A tryptophan on one of the target's helices marks this site, with charged side chains further along the helix and a β-strand running nearby. The target is a STAS/SEC14 domain-containing protein from Kiritimatiellota, possibly just one domain of it, and the binder is a 120-residue nanobody. All structures and binding outcomes here are computer predictions, with nothing measured.

Target sequence: MHTASASTYKIVQKENYAEVHASGKLSPWDFLEIIYRLHRADPKKEKPDLWVFDKNVDFPLHSFPRLAQGVMNLLIRSAIKEGCRSAILTADEFQKAKAELYCAEAAFLPFEVRAFTDRSQALAWLLN

Starting nanobody: QVQLQESGGGLVQPGGSLRLSCAASGSTFSVVDVGWYRQTPGNQRELVATILGKEFILYADSLKGRFTISRENAENTVYLQMNSLKPEDTAIYYCKYLLQIDEDFYRSYWGQGTQVTVSS

Numbering runs sequentially along each chain and follows no antibody scheme. The tryptophan, target Trp29, lies against framework Leu47 of the nanobody. CDR3 pairs with the target strand from Ser7 to Ile11, while CDR1 and CDR2 meet the helices. Each candidate makes replacements in the nanobody and is compared with the parent, the best design so far.

## Candidate 1

The replacement is p.Asp33Thr. In CDR1, Asp33 forms a salt bridge with target Arg37 but also sits near the like-charged target Glu33. The candidate is predicted to bind much more weakly and is dropped. No reliable pose emerges. A neutral threonine would remove both the repulsion and the salt bridge, and the bridge appears to be worth more.

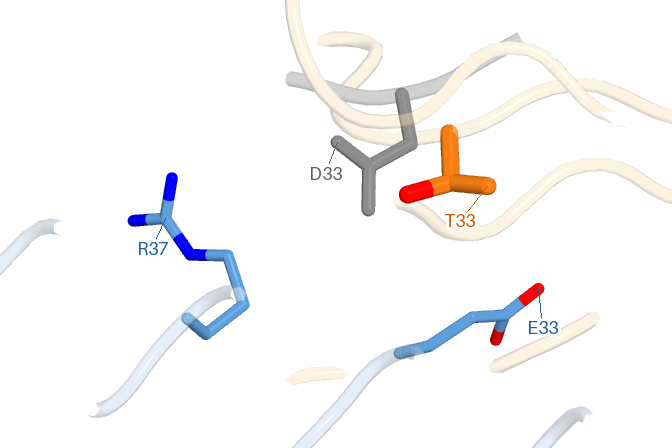
Position 33 in p.Asp33Thr beside target Glu33 and Arg37, with the old side chain gray, the new one orange and target residues blue. Each close-up shows one of several predicted models, with close polar atoms joined by dashes; the discussion ignores those that don't recur across predictions.

## Candidate 2

This one combines p.Leu52Phe + p.Tyr106Trp + p.Arg107Lys. Leu52 of CDR2 rests on target Tyr36. In CDR3, Tyr106 pairs its backbone with target Tyr9 and packs against Tyr9, Ile11 and Arg37, while Arg107 touches target Ala6 and Thr8.

Weaker binding is predicted, so the parent stays. Phe52 adds target Leu32 and Glu33 to its neighbours and hydrogen-bonds through its backbone to Tyr36. Trp106 keeps the tyrosine's partners, and Lys107 loses Ala6. With contacts mostly gained, the cause of the decline is unclear.

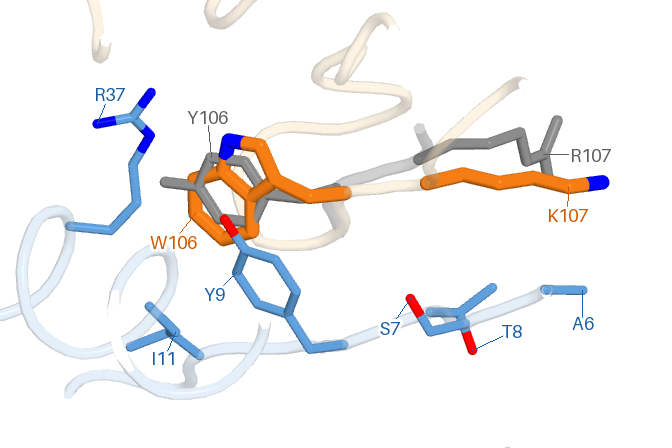
Close-up of p.Tyr106Trp + p.Arg107Lys with target Ala6 to Tyr9, Ile11 and Arg37.

## Candidate 3

Next comes p.Leu58Asp + p.Lys96Tyr + p.Arg107Ser. Leu58 of CDR2 grazes target Arg77, Lys96 of CDR3 forms a salt bridge with target Glu33, and Arg107 lies over target Ala6 and Thr8.

The model expects much weaker binding and cannot place the nanobody with confidence. Losing the positive charge opposite Glu33 is a plausible cause, though the other replacements may share the blame.

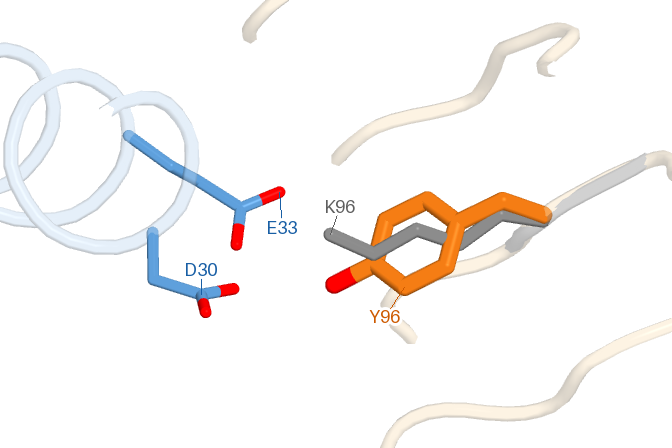
The p.Lys96Tyr replacement, laid onto the parent's pose, near target Asp30 and Glu33.

## Candidate 4

In p.Asp33Ser + p.Asp104Leu + p.Tyr109Trp, the first replacement changes the partner of target Arg37. Asp104 of CDR3 touches target Lys10 and Val12 and pairs its backbone with Ile11, and Tyr109 rests on target Ala4.

This candidate is predicted to bind far more weakly, and its pose is uncertain. Serine, like threonine, cannot make the salt bridge at position 33, which could be enough to explain the result.

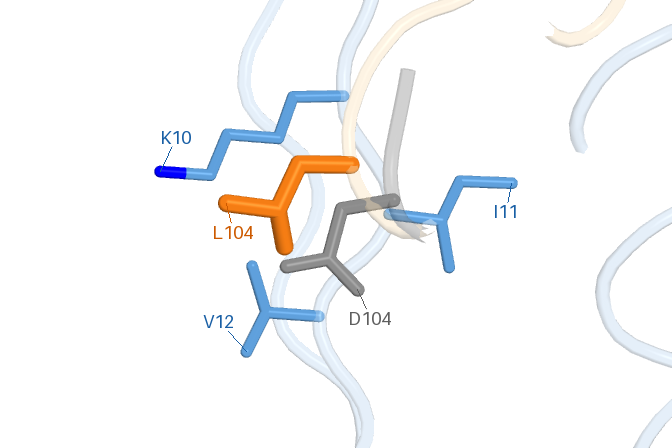
The p.Asp104Leu replacement, overlaid on the parent's pose, with target Lys10, Ile11 and Val12.

## Candidate 5

The set p.Asp104Trp + p.Tyr106Ile + p.Tyr109Val lies wholly in CDR3. The old residues follow the target chain, with Asp104 at Lys10 to Val12, Tyr106 at Tyr9, Ile11 and Arg37, and Tyr109 at Ala4.

Predicted binding is much weaker, with no trustworthy pose. Isoleucine suits strands but lacks the reach of a tyrosine ring, so it may fail to span the target's strand and helix. Its effect cannot be separated from the others.

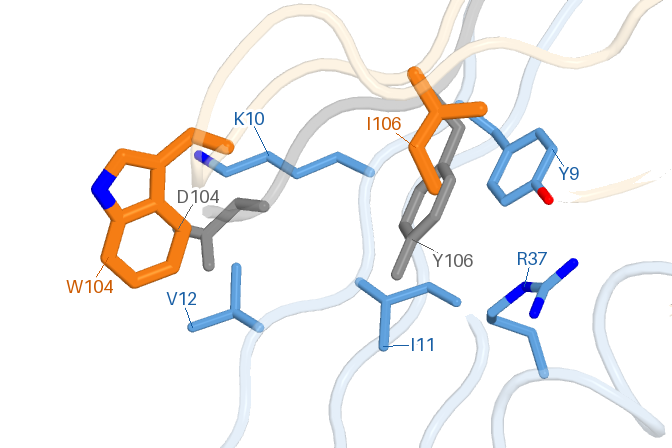
Shown on the parent's pose, p.Asp104Trp + p.Tyr106Ile with target Tyr9 to Val12 and Arg37.

## Candidate 6

Here the replacements are p.Glu55Ile + p.Asp104Phe + p.Tyr106Asp. Glu55 of CDR2 has no lasting contact with the target, whereas Asp104 and Tyr106 pair with target Ile11 and Tyr9, respectively.

Again the nanobody is predicted to bind much more weakly, and its placement is unresolved. An aspartate at 106 might attract target Arg37, but it would also put a charge against Tyr9 and Ile11, probably a poor exchange for an aromatic ring.

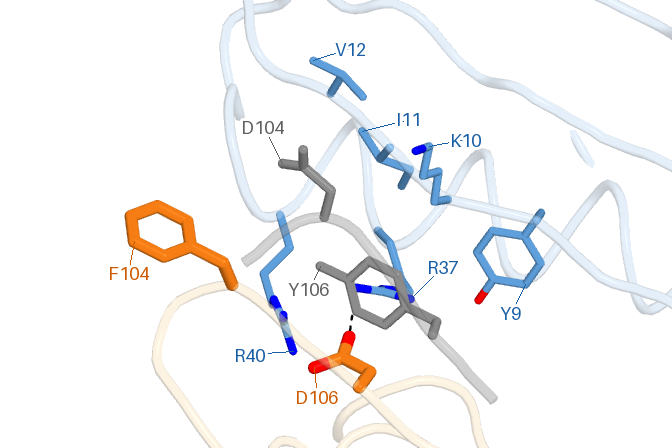
Close-up of p.Tyr106Asp + p.Asp104Phe with target Tyr9 to Val12, Arg37 and Arg40.

## Candidate 7

The single replacement p.Gly53Ala adds a methyl group in CDR2, where the glycine only brushes target Tyr36 and Arg37. The prediction is for weaker binding.

Ala53 packs against target Arg40. Elsewhere, nanobody Tyr37 gains a hydrogen bond to target Glu33, while nanobody Leu98 loses its packing on that glutamate. These shifts suggest that even a methyl group nudges the nanobody out of its preferred seat.

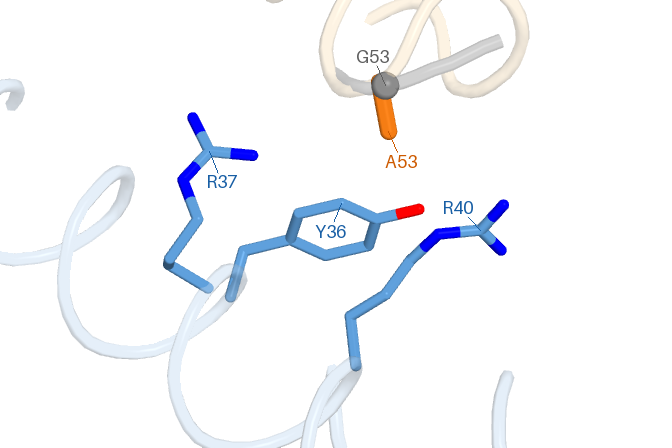
The p.Gly53Ala replacement near target Tyr36, Arg37 and Arg40.

## Candidate 8

This candidate carries p.Val31Ile + p.Phe56Leu + p.Asp104Gly. Val31 of CDR1 makes no steady contact, Phe56 of CDR2 lies among target Tyr36, Leu74 and Arg77, and Asp104 sits against target Lys10 to Val12.

Predicted binding is essentially unchanged, and the parent is retained. Ile31 makes no steady contact either, Leu56 keeps only Tyr36, and Gly104 preserves the backbone bond to Ile11. The lost packing seems dispensable, unless the replacements offset one another.

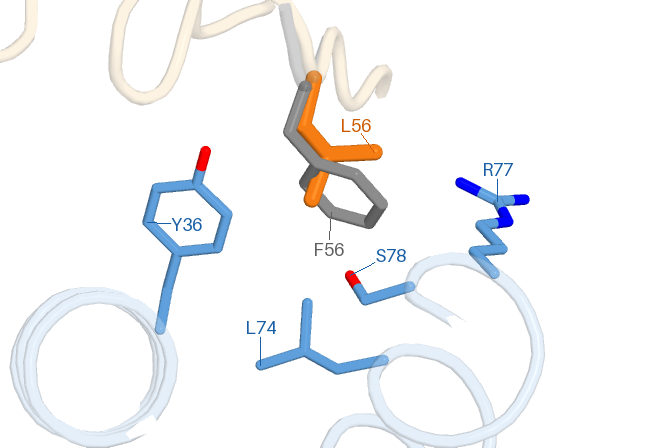
The p.Phe56Leu replacement with target Tyr36, Leu74, Arg77 and Ser78.

## Candidate 9

In p.Ser108Val, the old CDR3 serine pairs its backbone with target Ser7 and makes a further hydrogen bond to that residue. Much weaker binding is predicted, and no dependable pose is found. Valine has no hydroxyl and is bulkier, which suggests that this end of the strand pairing needs a small, polar side chain.

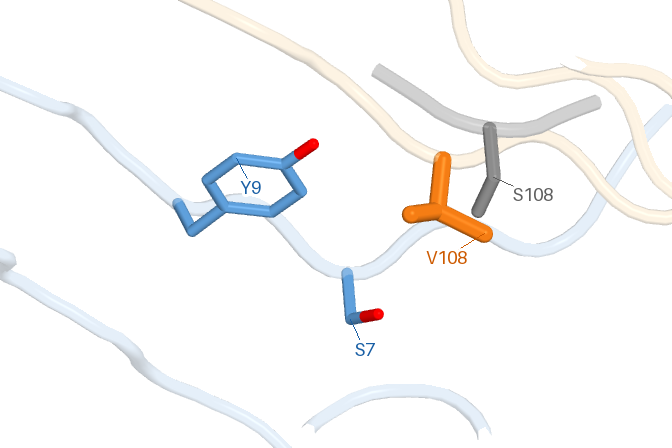
The p.Ser108Val replacement beside target Ser7 and Tyr9.

## Candidate 10

Leucine goes in throughout p.Ile57Leu + p.Tyr106Leu + p.Arg107Leu. The backbone of CDR2 Ile57 hydrogen-bonds to target Arg77, Tyr106 covers target Tyr9, Ile11 and Arg37, and Arg107 meets target Ala6 and Thr8.

The candidate is expected to bind much more weakly and has no settled pose. Every non-aromatic residue tried at 106 has now accompanied a large predicted loss. That points to a need for the ring, although other replacements were always present.

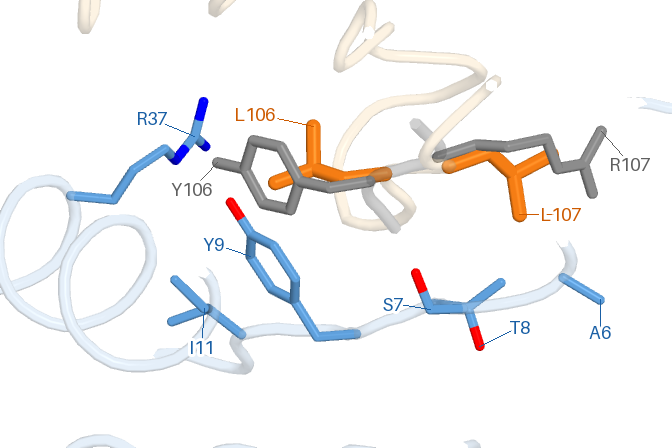
Close-up of p.Tyr106Leu + p.Arg107Leu with target Ala6 to Tyr9, Ile11 and Arg37.

## Candidate 11

With p.Leu52Ile, the CDR2 residue resting on target Tyr36 keeps its size but branches closer to the backbone. The nanobody is predicted to bind more weakly.

Ile52 touches target Glu33 as well as Tyr36, while nanobody Leu98 loses its packing on Glu33. Shape probably matters here, since greasiness is about the same, and neither isoleucine nor the earlier phenylalanine candidate matches leucine.

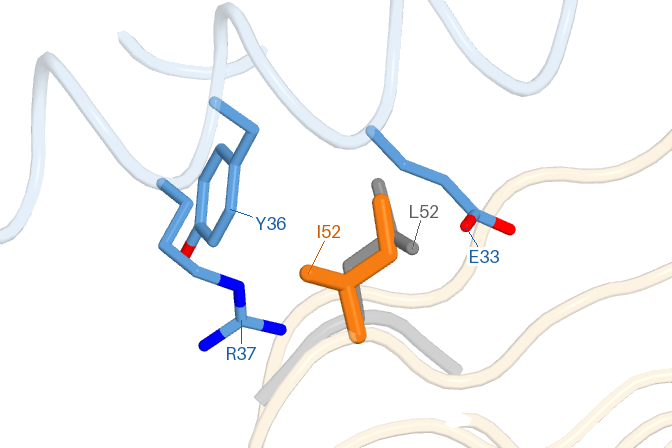
The p.Leu52Ile replacement against target Glu33, Tyr36 and Arg37.

## Candidate 12

The combination is p.Val32Tyr + p.Phe56Gly + p.Arg107Ser. Val32 of CDR1 packs against target Arg37, Phe56 against target Tyr36, Leu74 and Arg77, and Arg107 against target Ala6 and Thr8.

Binding is modelled as far weaker, with the pose left in doubt. Glycine would give up even the Tyr36 contact that leucine kept, and tyrosine may crowd Arg37, but no single cause is established.

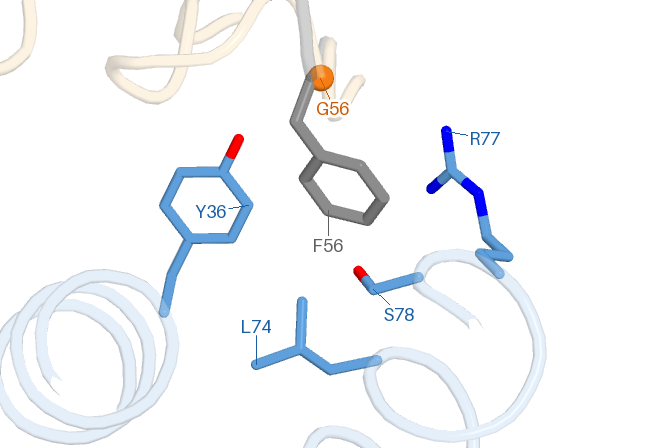
The p.Phe56Gly replacement, laid onto the parent's pose, with target Tyr36, Leu74, Arg77 and Ser78.

## Candidate 13

The replacement p.Phe105Leu changes a CDR3 residue that packs against target Lys10. This candidate is predicted to bind much more tightly and becomes the parent.

Leu105 touches both Thr8 and Lys10, whose side chains lie on the same face of the target strand, and framework Trp110 of the nanobody gains packing on target Ala4. The smaller, flexible leucine probably settles between its neighbours better than a rigid ring, letting the paired strands fit more snugly.

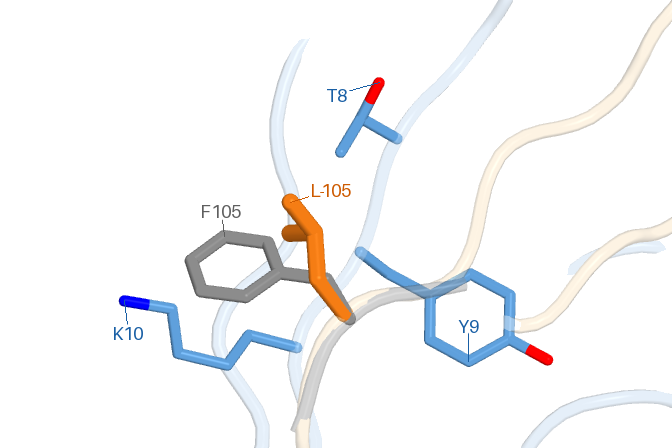
The p.Phe105Leu replacement over target Thr8, Tyr9 and Lys10.

## Candidate 14

The new parent receives p.Asp33Thr + p.Leu105Ser + p.Ser108Met. Asp33 bridges to target Arg37, Leu105 covers target Thr8 and Lys10, and Ser108 hydrogen-bonds to target Ser7.

A large weakening is predicted, and no convincing pose remains. Threonine at 33 was already costly alone. Methionine, like valine, lacks the hydroxyl at 108, and serine offers little packing at 105, so each could contribute.

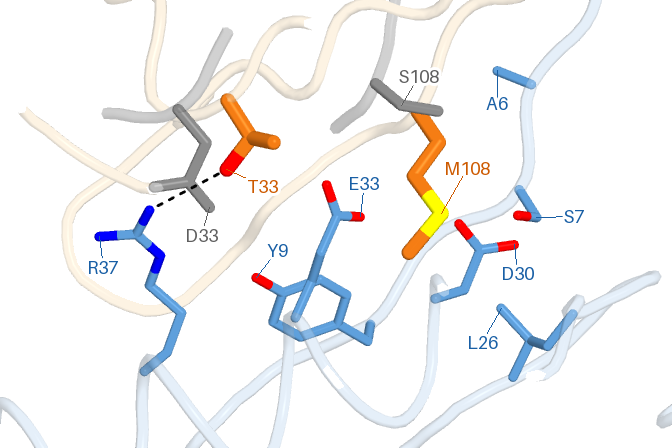
Close-up of p.Ser108Met + p.Asp33Thr with target residues including Ser7, Tyr9, Glu33 and Arg37.

## Candidate 15

Now p.Asp104Gly is made alone. In this parent, Asp104 packs against target Lys10, Ile11 and Val12 and pairs its backbone with Ile11. The two designs are predicted to bind about equally well, so the parent stands.

Gly104 keeps only the backbone bond, and framework Gln44 of the nanobody picks up a hydrogen bond to target His62. The aspartate side chain appears to add little.

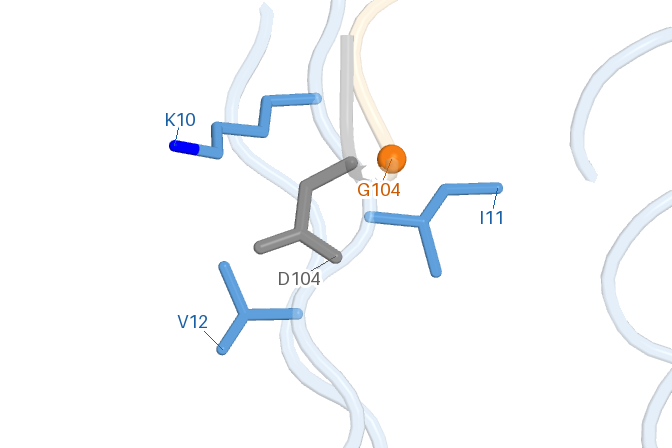
The p.Asp104Gly replacement alongside target Lys10, Ile11 and Val12.

## Candidate 16

This candidate has p.Ile57Leu + p.Leu58Thr + p.Leu105Phe. Ile57 hydrogen-bonds through its backbone to target Arg77, Leu58 skims the same arginine, and Leu105 lies on target Thr8 and Lys10.

It is predicted to bind much more weakly. Neither Leu57 nor Thr58 holds a steady contact, so the hydrogen bond to Arg77 is gone. Restoring phenylalanine undoes the earlier gain and probably accounts for much of the loss. Phe105 does touch both Thr8 and Lys10 here, so leucine's advantage seems to lie in fit more than in reaching Thr8.

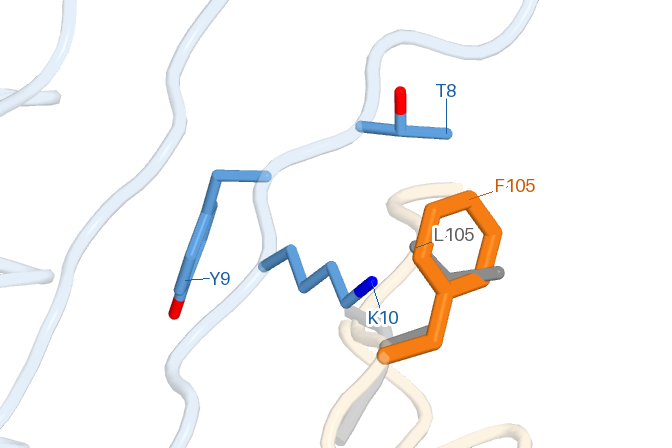
The p.Leu105Phe replacement with target Thr8, Tyr9 and Lys10.

## Candidate 17

The set p.Val32Thr + p.Asp33Pro + p.Phe56Ser faces the target's helices. Val32 and Asp33 both engage target Arg37, and Phe56 contacts target Tyr36, Leu74 and Arg77.

The model predicts far weaker binding and offers no firm pose. As in every replacement at 33, the charge for the salt bridge is missing. Proline may also distort the backbone, and serine would leave Tyr36 with less cover.

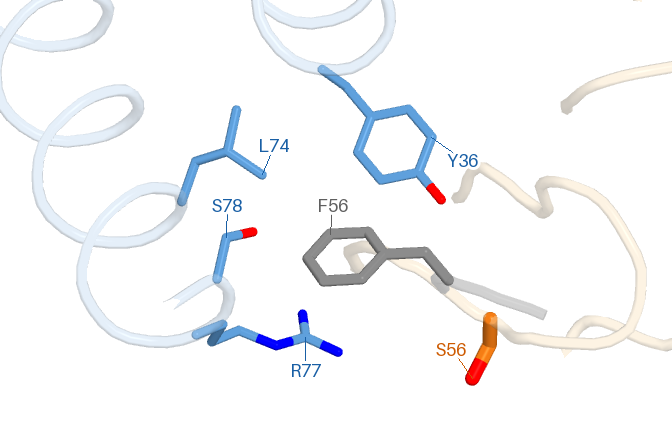
The p.Phe56Ser replacement, overlaid on the parent's pose, with target Tyr36, Leu74, Arg77 and Ser78.

## Candidate 18

Here p.Leu58Ile + p.Leu98Val + p.Asp104Gly are combined. Leu58 grazes target Arg77, Leu98 of CDR3 packs against target Tyr9 and Glu33, and Asp104 lies along target Lys10 to Val12.

Tighter binding is predicted, and all three replacements are kept. Ile58 lightly touches target Leu74 and Arg77, Val98 only brushes Tyr9 and Glu33, and Gly104 retains its backbone bond to Ile11. Because the glycine made no difference alone, the gain probably involves Ile58, Val98 or the combination. Their β-branched side chains may steady the nanobody's own strands, but the contacts do not explain the improvement.

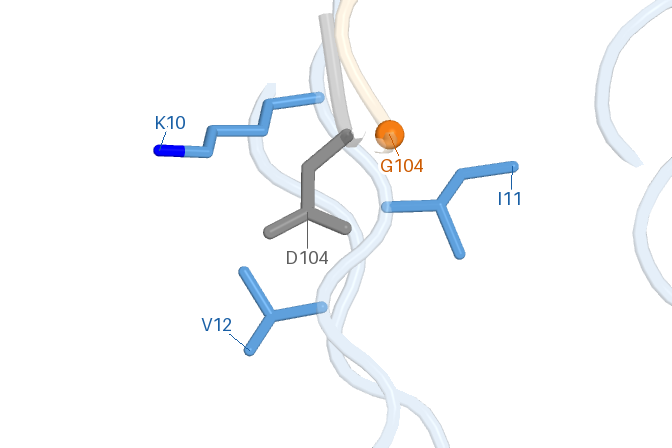
Close-up of p.Asp104Gly with target Lys10, Ile11 and Val12.

## What the predictions favor

The best design is candidate 18, which differs from the start by p.Leu58Ile + p.Leu98Val + p.Asp104Gly + p.Phe105Leu. It is predicted to bind much more tightly than the starting nanobody, with a confidently modelled interface.

Final nanobody: QVQLQESGGGLVQPGGSLRLSCAASGSTFSVVDVGWYRQTPGNQRELVATILGKEFIIYADSLKGRFTISRENAENTVYLQMNSLKPEDTAIYYCKYVLQIDEGLYRSYWGQGTQVTVSS

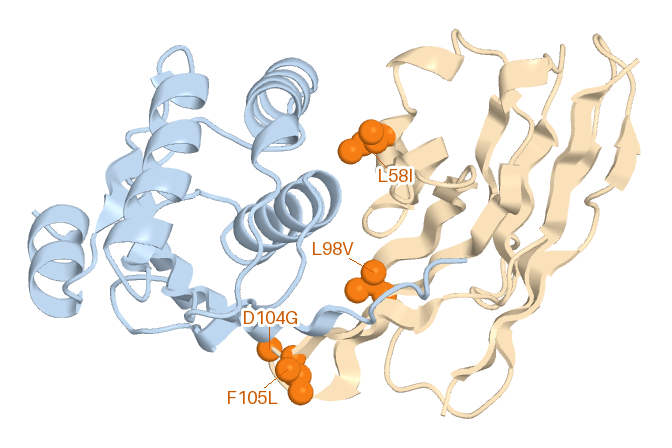
The whole final complex, with the target pale blue, the nanobody pale orange and side chains that differ from the start as orange spheres.

Along the target strand, the predictions favor backbone pairing from nanobody positions 104, 106 and 108 to Ile11, Tyr9 and Ser7. Glycine suffices at 104. Leucine is preferred at 105, over target Thr8 and Lys10, and serine at 108. Tyrosine at 106 spans strand and helix, and its ring appears worth keeping.

On the helices, the predictions favor complementary charges, with nanobody Asp33 facing target Arg37 and nanobody Lys96 facing target Asp30 and Glu33. Target Tyr36 suits leucine at 52 and a sizeable hydrophobic residue at 56. Nanobody Ile57 supplies a backbone bond to target Arg77, and framework Tyr37 and Leu47 cover target Trp29.

The clearest things to avoid, each tested alone, are neutralizing Asp33, putting a nonpolar residue at 108, keeping phenylalanine at 105, enlarging Gly53 and moving the branch at 52. Removing Lys96, or shrinking 56 to glycine or serine, also looks unfavorable, though that evidence comes only from combined replacements.